Designing a minibinder for a response regulator receiver domain-containing protein from Thalassobaculum

Target sequence: MTKICLVEDDPDLRENLAVVLGRADYDVRTASNGVHAIPMLLDWRPDMVVCDMLMPDGEGFEVLRSVQSTLPDTSFVMMSGAIGEVADVLEAARLLGADAILRKPFTPDELLETLARLRNQARTAVNVSAT

Starting binder sequence: SIAMAIHTLKFIGELMKDKAEEAAKSRPEMKKEIEKQFAELEKKLNKGISQNKAKKDKADKTKDPKEIKRLEKESGLILKQGIKDGTEYKNFLN

Predicted starting complex, target first:
Amino acid sequence: MTKICLVEDDPDLRENLAVVLGRADYDVRTASNGVHAIPMLLDWRPDMVVCDMLMPDGEGFEVLRSVQSTLPDTSFVMMSGAIGEVADVLEAARLLGADAILRKPFTPDELLETLARLRNQARTAVNVSAT
Amino acid sequence: SIAMAIHTLKFIGELMKDKAEEAAKSRPEMKKEIEKQFAELEKKLNKGISQNKAKKDKADKTKDPKEIKRLEKESGLILKQGIKDGTEYKNFLN
Repeated sequence: MTKICLVEDDPDLRENLAVVLGRADYDVRTASNGVHAIPMLLDWRPDMVVCDMLMPDGEGFEVLRSVQSTLPDTSFVMMSGAIGEVADVLEAARLLGADAILRKPFTPDELLETLARLRNQARTAVNVSAT
Repeated sequence: SIAMAIHTLKFIGELMKDKAEEAAKSRPEMKKEIEKQFAELEKKLNKGISQNKAKKDKADKTKDPKEIKRLEKESGLILKQGIKDGTEYKNFLN
């Protein structure tokens, strides 16, 4: 139904989040890094991307840039952990157009509520545009 | 980390370049000013990147946790300025 690309390099977290999303009736595909995520985005064209910004070499920003340039209807949720420099990364992501930000640790409910809000906003934006 | 700050500053520059190119296409009469203001942003970002690369080199050599923490804090201030500079440019494009 709603297609989600989950980009997370921690295999335990990636699997746990995929289970949460699958139980909530999302169609989930996962990638462990940006190199694998970006071809999937271009081919599969998900409705939403949930992406960890703590991946090495700025890969999270490359995923965000790819979505912004090639997938204008796709919502981007940024995940991040550590306090401090992570907050500065989140401020940069807001500047650059991430649609939502989740600070780790977050609960499954916080993830699902964020995704439901973005799904509703996309539906509402289409309706407003039609009027 | 200092490495993340460097990547973030580079990314701000790359994305603002993309937005500048789009804006120049949409408003050809503003192209010269759009490019001038981007060149000024790029200078500021590159200075911050260079400063943070020097701090990363020091942090990699020191191994002292207190010195590393201080260098990371200084790097964060440089990043915060880069975010402000990028935001001002984005607002200019609007």

All structures and binding effects here are computed predictions that experiments would have to confirm.

Round 1. Problem: How does the p.Met4Asn variant bind compared with the starting design, our first reference? Solution: It is predicted to bind more tightly and becomes the reference. Met4, in the binder's first helix, touches target Leu54 and Val89, while the smaller, polar Asn keeps only Leu54. Elsewhere, binder Met16 now meets target Leu95, and binder Lys90 hydrogen-bonds to the backbone of target Arg94. The gain may come from better seating of the whole binder.

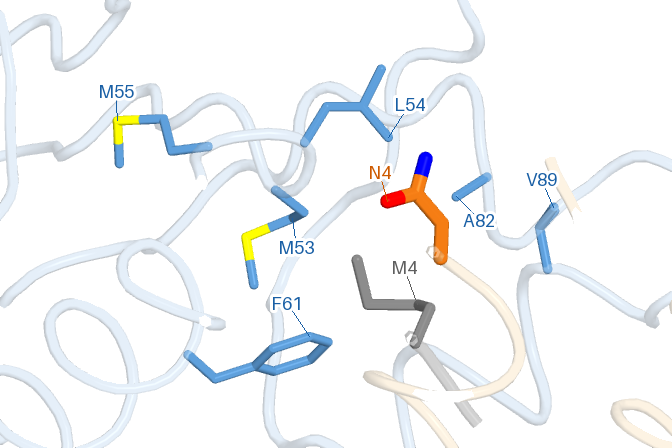
The p.Met4Asn swap, old side chain gray and new orange, with target residues including Leu54 and Val89 in blue. Each close-up shows one of several predicted models, with close polar atoms joined by dashes; some don't hold up in repeat predictions, and the text doesn't count them.

Round 2. Problem: For binding, is p.Phe11Ile an upgrade or a downgrade? Solution: A predicted downgrade, so the reference stays. Binder Phe11, in the first helix, lies against target Phe61 and Leu96. The variant cannot be placed reliably, so its contacts are unknown. With these neighbours, a shorter, branched side chain may cover that hydrophobic patch less well than a ring.

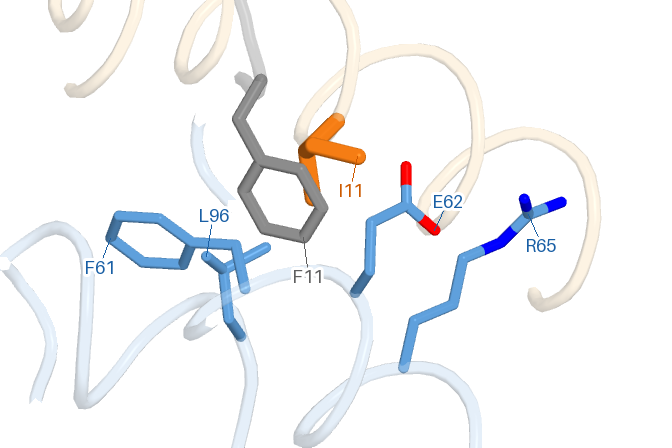
The p.Phe11Ile swap with target Phe61, Glu62, Arg65 and Leu96.

Round 3. Problem: Does p.Phe11Tyr/p.Leu15Tyr/p.Ala23Gln hurt binding? Solution: No, predicted binding is essentially unchanged, and the swaps are not kept. Binder Tyr11 touches target Gly58, Phe61 and Glu62 and hydrogen-bonds to Glu62, but gives up Leu96. Binder Tyr15 meets target Leu96 as Leu15 does, and position 23 makes no lasting contact either way. Binder Lys90 moves its hydrogen bond to the backbone of target Leu95. Gains and losses may cancel.

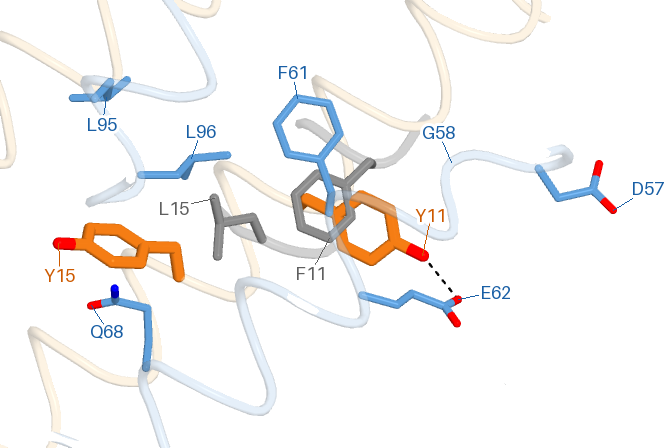
The p.Phe11Tyr/p.Leu15Tyr swaps with target residues including Phe61, Glu62 and Leu96.

Round 4. Problem: Would you keep p.Glu14Arg or drop it? Solution: Drop it; predicted binding suffers. Binder Glu14, in the first helix, forms a salt bridge with target Arg65 while sitting near the like-charged Glu62. Arg reverses this, pairing with Glu62 and facing Arg65, and binder Lys90 loses its bond to target Arg94. In this pose, Arg65 may be the more useful partner.

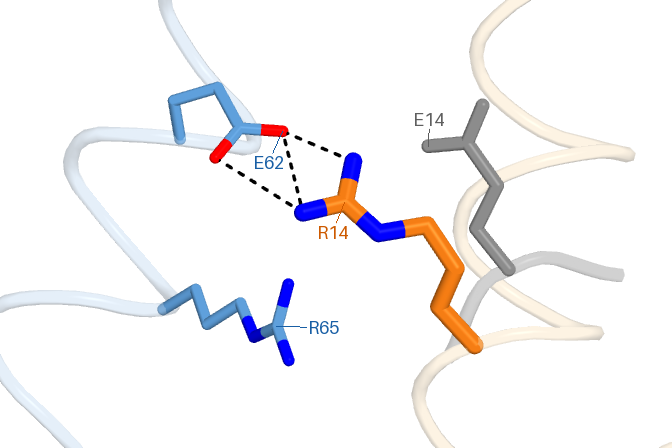
The p.Glu14Arg swap with target Glu62 and Arg65.

Round 5. Problem: Is p.Ile83Gln better, worse or the same as the reference? Solution: Far worse in the prediction, and it is discarded. Binder Ile83, in the third helix, rests on target Glu91 and Ala92. With Gln, no dependable bound arrangement emerges. A polar amide is probably a poor substitute for hydrocarbon against the methyl group of Ala92.

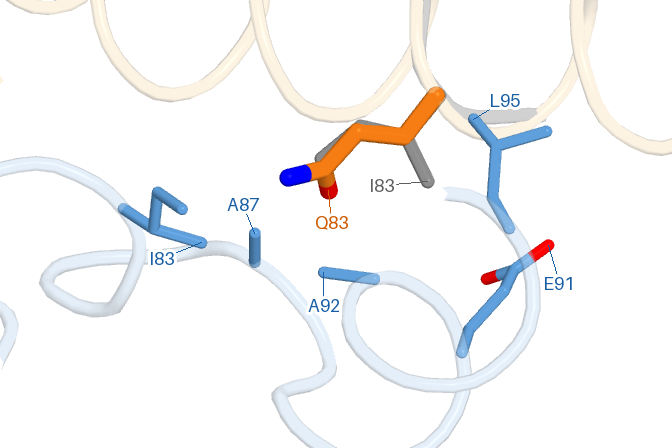
The p.Ile83Gln variant overlaid on the earlier pose, with target residues including Glu91 and Ala92.

Round 6. Problem: Would p.Leu15Val tighten or loosen the grip on the target? Solution: It is expected to loosen it, so Leu stays. Both side chains reach target Leu96 from the first helix, but the bond from binder Lys90 to target Arg94 disappears. Val is shorter and less suited to helices, and either property could contribute.

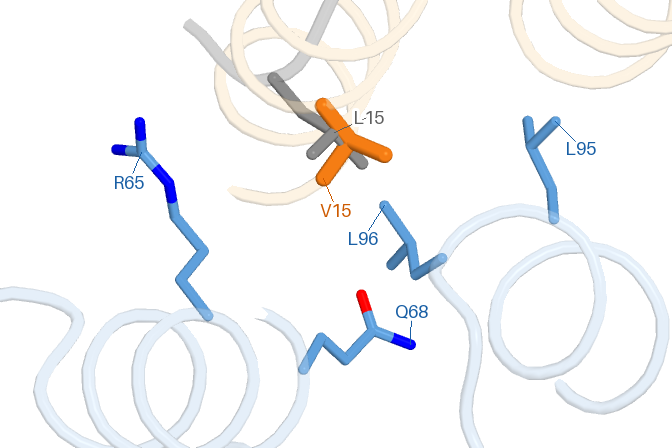
The p.Leu15Val swap with target Arg65, Gln68, Leu95 and Leu96.

Round 7. Problem: How does p.Thr8Val/p.Ile12Tyr/p.Lys90Tyr bind compared with the reference? Solution: It is predicted to bind far more weakly and is set aside. In the reference, binder Thr8 touches target Phe61, binder Ile12 and Lys90 both touch target Leu95, and Lys90 bonds to the target backbone. The variant has no trustworthy placement. Two bulky rings might crowd Leu95, but no single swap can be blamed.

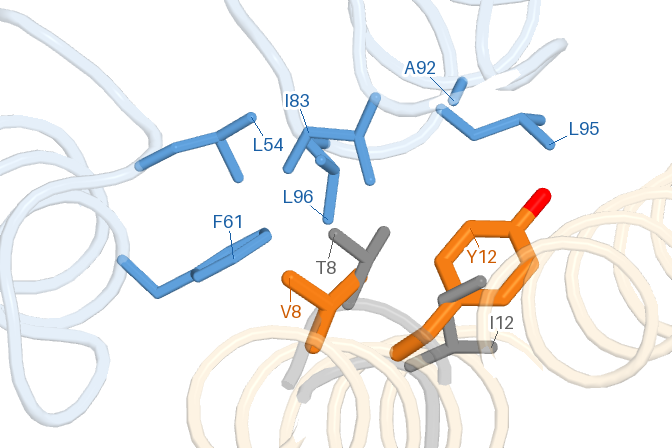
The p.Thr8Val/p.Ile12Tyr swaps with target residues including Phe61 and Leu95.

Round 8. Problem: Is p.Thr8Met/p.Phe11Ile/p.Leu15Tyr an upgrade or a downgrade? Solution: A large predicted upgrade, and the new reference. The binder shifts on the target. Its position 8 leaves target Phe61 for target Ile83 and Ala92. Binder Ile11 adds target Met53 to Phe61 and Leu96, and binder Tyr15 adds Phe61 to Leu96. Binder Ser1 and Asn4 hydrogen-bond to the backbone of target Ala82, and Asn4 also touches target Ile83. Binder Glu14 loses its salt bridge, and Lys90 its bond to target Arg94. Since Ile11 alone is unfavorable in round 2, the swaps probably work together to fit the new pose.

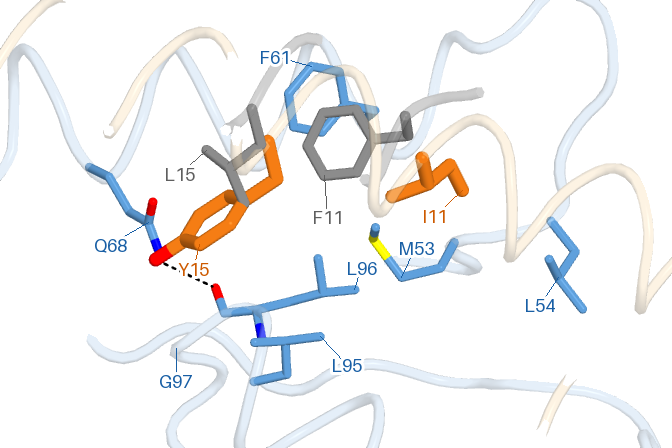
The p.Phe11Ile/p.Leu15Tyr swaps with target residues including Met53, Phe61 and Leu96.

Round 9. Problem: Does p.Asp18Pro hurt binding? Solution: Yes, predicted binding falls sharply, so Asp stays. Binder Asp18 forms a salt bridge with target Arg65, whereas Pro makes no lasting contact, and binder Ile11 loses target Met53. Proline lacks both the charge and a backbone amide hydrogen, so it may disturb the first helix as well as remove the ion pair.

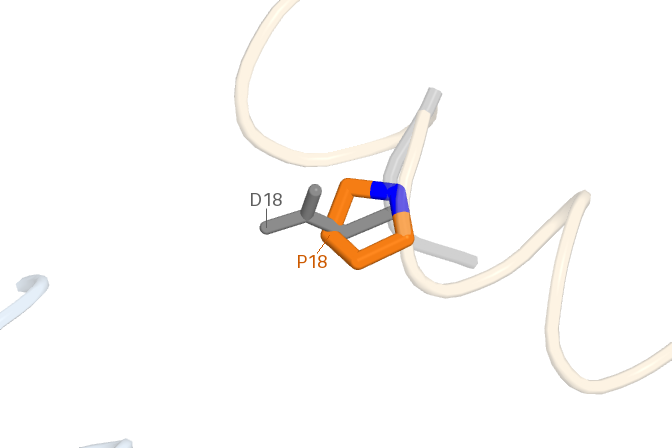
The p.Asp18Pro swap, with the old binder overlaid on the new pose and no target residue near enough to draw.

Round 10. Problem: Would you keep p.Met16Leu or drop it? Solution: Keep it; predicted binding improves, making this the reference. Both side chains touch target Leu95 from the first helix, so the contacts alone do not explain the gain. Leu is less flexible and may cost less to hold in place.

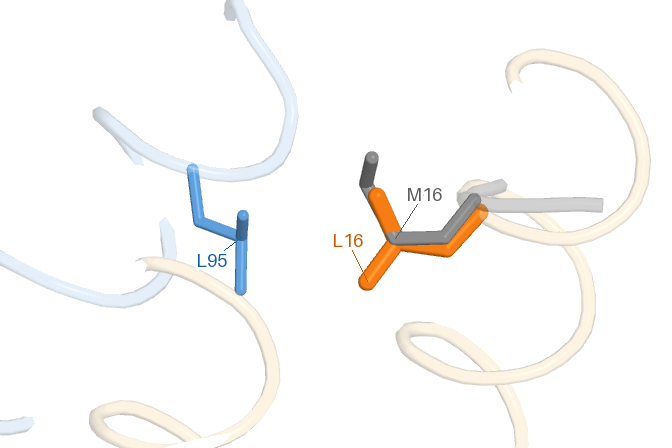
The p.Met16Leu swap with target Leu95.

Round 11. Problem: Is p.Glu14Arg/p.Leu79Ala better, worse or the same as the reference? Solution: Better, by prediction, and both swaps carry forward. Binder position 14 touches target Phe61 as either Glu or Arg. In the third helix, Ala79 only grazes target Ile83, which Leu79 leans on. Binder Asn4 also loses its packing against target Ile83, and binder His7 against target Leu54. These losses do not explain the gain, and neither swap is isolated. Unlike in round 4, however, Glu14 has no salt bridge to forfeit, which may make Arg acceptable.

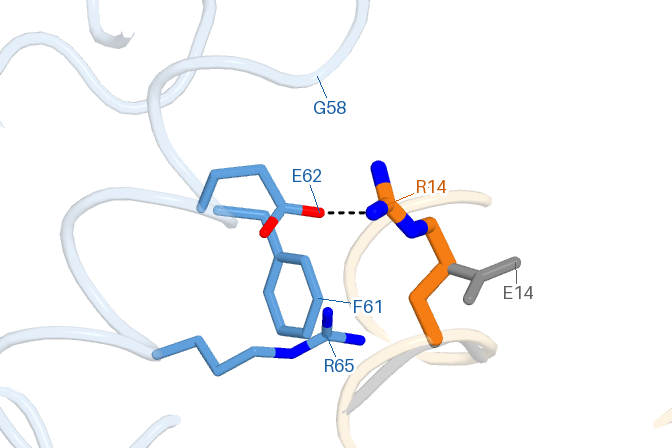
The p.Glu14Arg swap with target Gly58, Phe61, Glu62 and Arg65.

Round 12. Problem: Would p.Ile12Ala/p.Arg14Gln tighten or loosen the grip? Solution: It is predicted to loosen it greatly, so the reference stands. Binder Ala12 hardly reaches target Leu95, where Ile12 sits snugly, and binder Ile11 loses target Met53. Binder Gln14 still touches target Phe61. Lost hydrophobic bulk at position 12 is a plausible cause, though the lost charge at 14 may matter too.

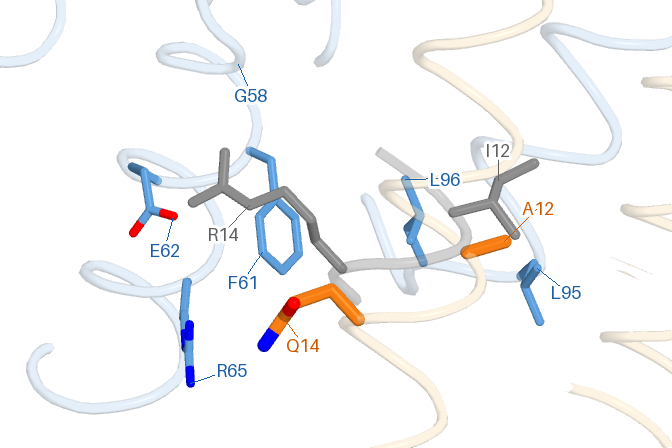
The p.Ile12Ala/p.Arg14Gln swaps with target residues including Phe61 and Leu95.

Round 13. Problem: How does p.Asn4Met bind compared with the reference? Solution: More weakly in the model, so Asn stays. Met keeps the contact with target Leu54 and spreads over the target loop at Gly81, Ala82 and Ile83, but its side chain cannot replace the hydrogen bond from Asn to the Ala82 backbone. As in round 1, a compact polar residue seems to suit this position better than one that touches more.

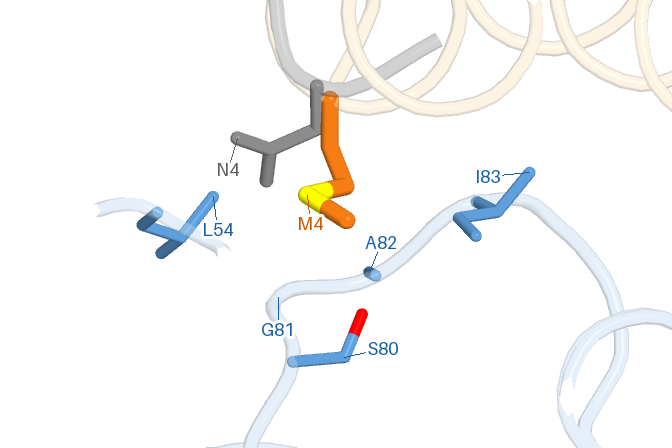
The p.Asn4Met swap with target Leu54, Ser80, Gly81, Ala82 and Ile83.

Round 14. Problem: Is p.His7Leu an upgrade or a downgrade? Solution: Neither; it is a predicted sideways move and is not adopted. Binder His7, in the first helix, just brushes target Leu54, while Leu settles against it. That extra hydrophobic contact apparently adds little.

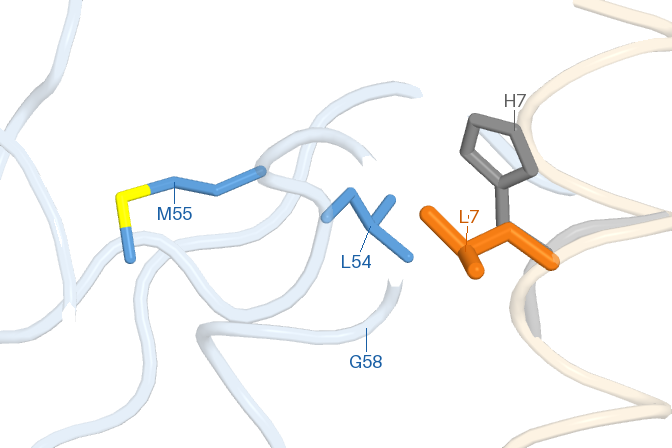
The p.His7Leu swap with target Leu54, Met55 and Gly58.

Round 15. Problem: Does p.Ile12Met/p.Lys80Met hurt binding? Solution: Yes, computed binding is far worse, and both swaps are dropped. Binder position 12 still touches target Leu95, and position 80, in the third helix, still touches target Asp88, so the contacts leave the loss unexplained. Met may fit Leu95 less well than the branched Ile, or removing a positive charge beside Asp88 may be costly.

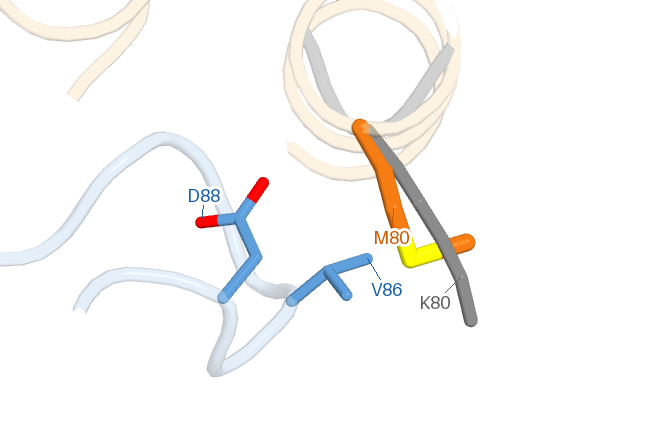
The p.Lys80Met swap with target Val86 and Asp88.

Round 16. Problem: Would you keep p.Gly86Ser or drop it? Solution: Either way; predicted binding hardly shifts, and the reference keeps Gly. In the third helix, Ser rests against target Leu95, which Gly only skims. Binder His7 gains packing and a hydrogen bond to the backbone of target Leu54, while binder Ile83 loses target Ala92. These changes may offset one another.

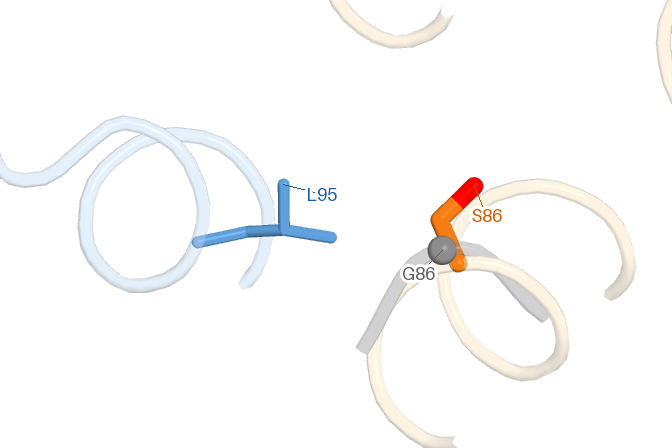
The p.Gly86Ser swap with target Leu95.

The best design is the reference from round 11, carrying p.Met4Asn/p.Thr8Met/p.Phe11Ile/p.Glu14Arg/p.Leu15Tyr/p.Met16Leu/p.Leu79Ala. It is predicted to bind far better than the start, with a confidently modelled interface.

Final binder sequence: SIANAIHMLKIIGRYLKDKAEEAAKSRPEMKKEIEKQFAELEKKLNKGISQNKAKKDKADKTKDPKEIKRLEKESGLIAKQGIKDGTEYKNFLN

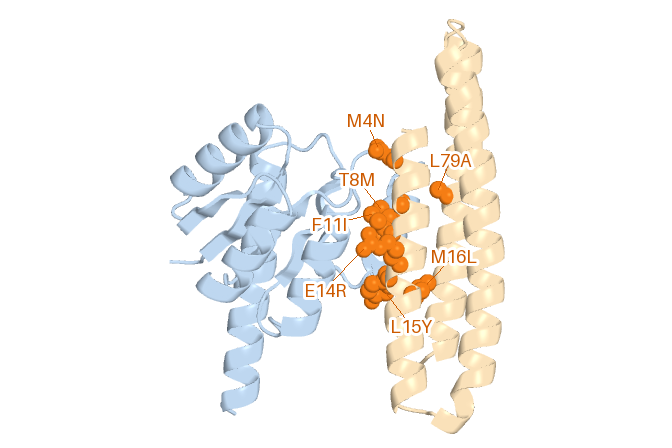
The final complex, target pale blue and binder pale orange, with side chains that differ from the start as orange spheres.

For this target, the predictions favor a hydrophobic face on the binder's first helix: Met8 against target Ile83 and Ala92, Ile11 and Tyr15 against target Phe61 and Leu96, and Ile12 and Leu16 against target Leu95. Met8, Ile11 and Tyr15 are supported as a set. From the binder's third helix, they favor a nonpolar Ile83 against target Glu91 and Ala92.

Around that core, the favored binder has Asn4 bonding to the backbone of target Ala82, an acidic Asp18 pairing with target Arg65, and Arg14 lying on target Phe61. It also retains Lys80 beside target Asp88 and Lys90 bonding to the backbone of target Leu95, though neither lysine is tested alone.

On the binder, the predictions argue against Met at 4, Val at 15, Pro at 18 and Gln at 83, and against reversing the charge at 14 while it pairs with target Arg65. Replacing Ile12 also looks risky: every variant that does so is predicted to bind far worse, although each carries other swaps too.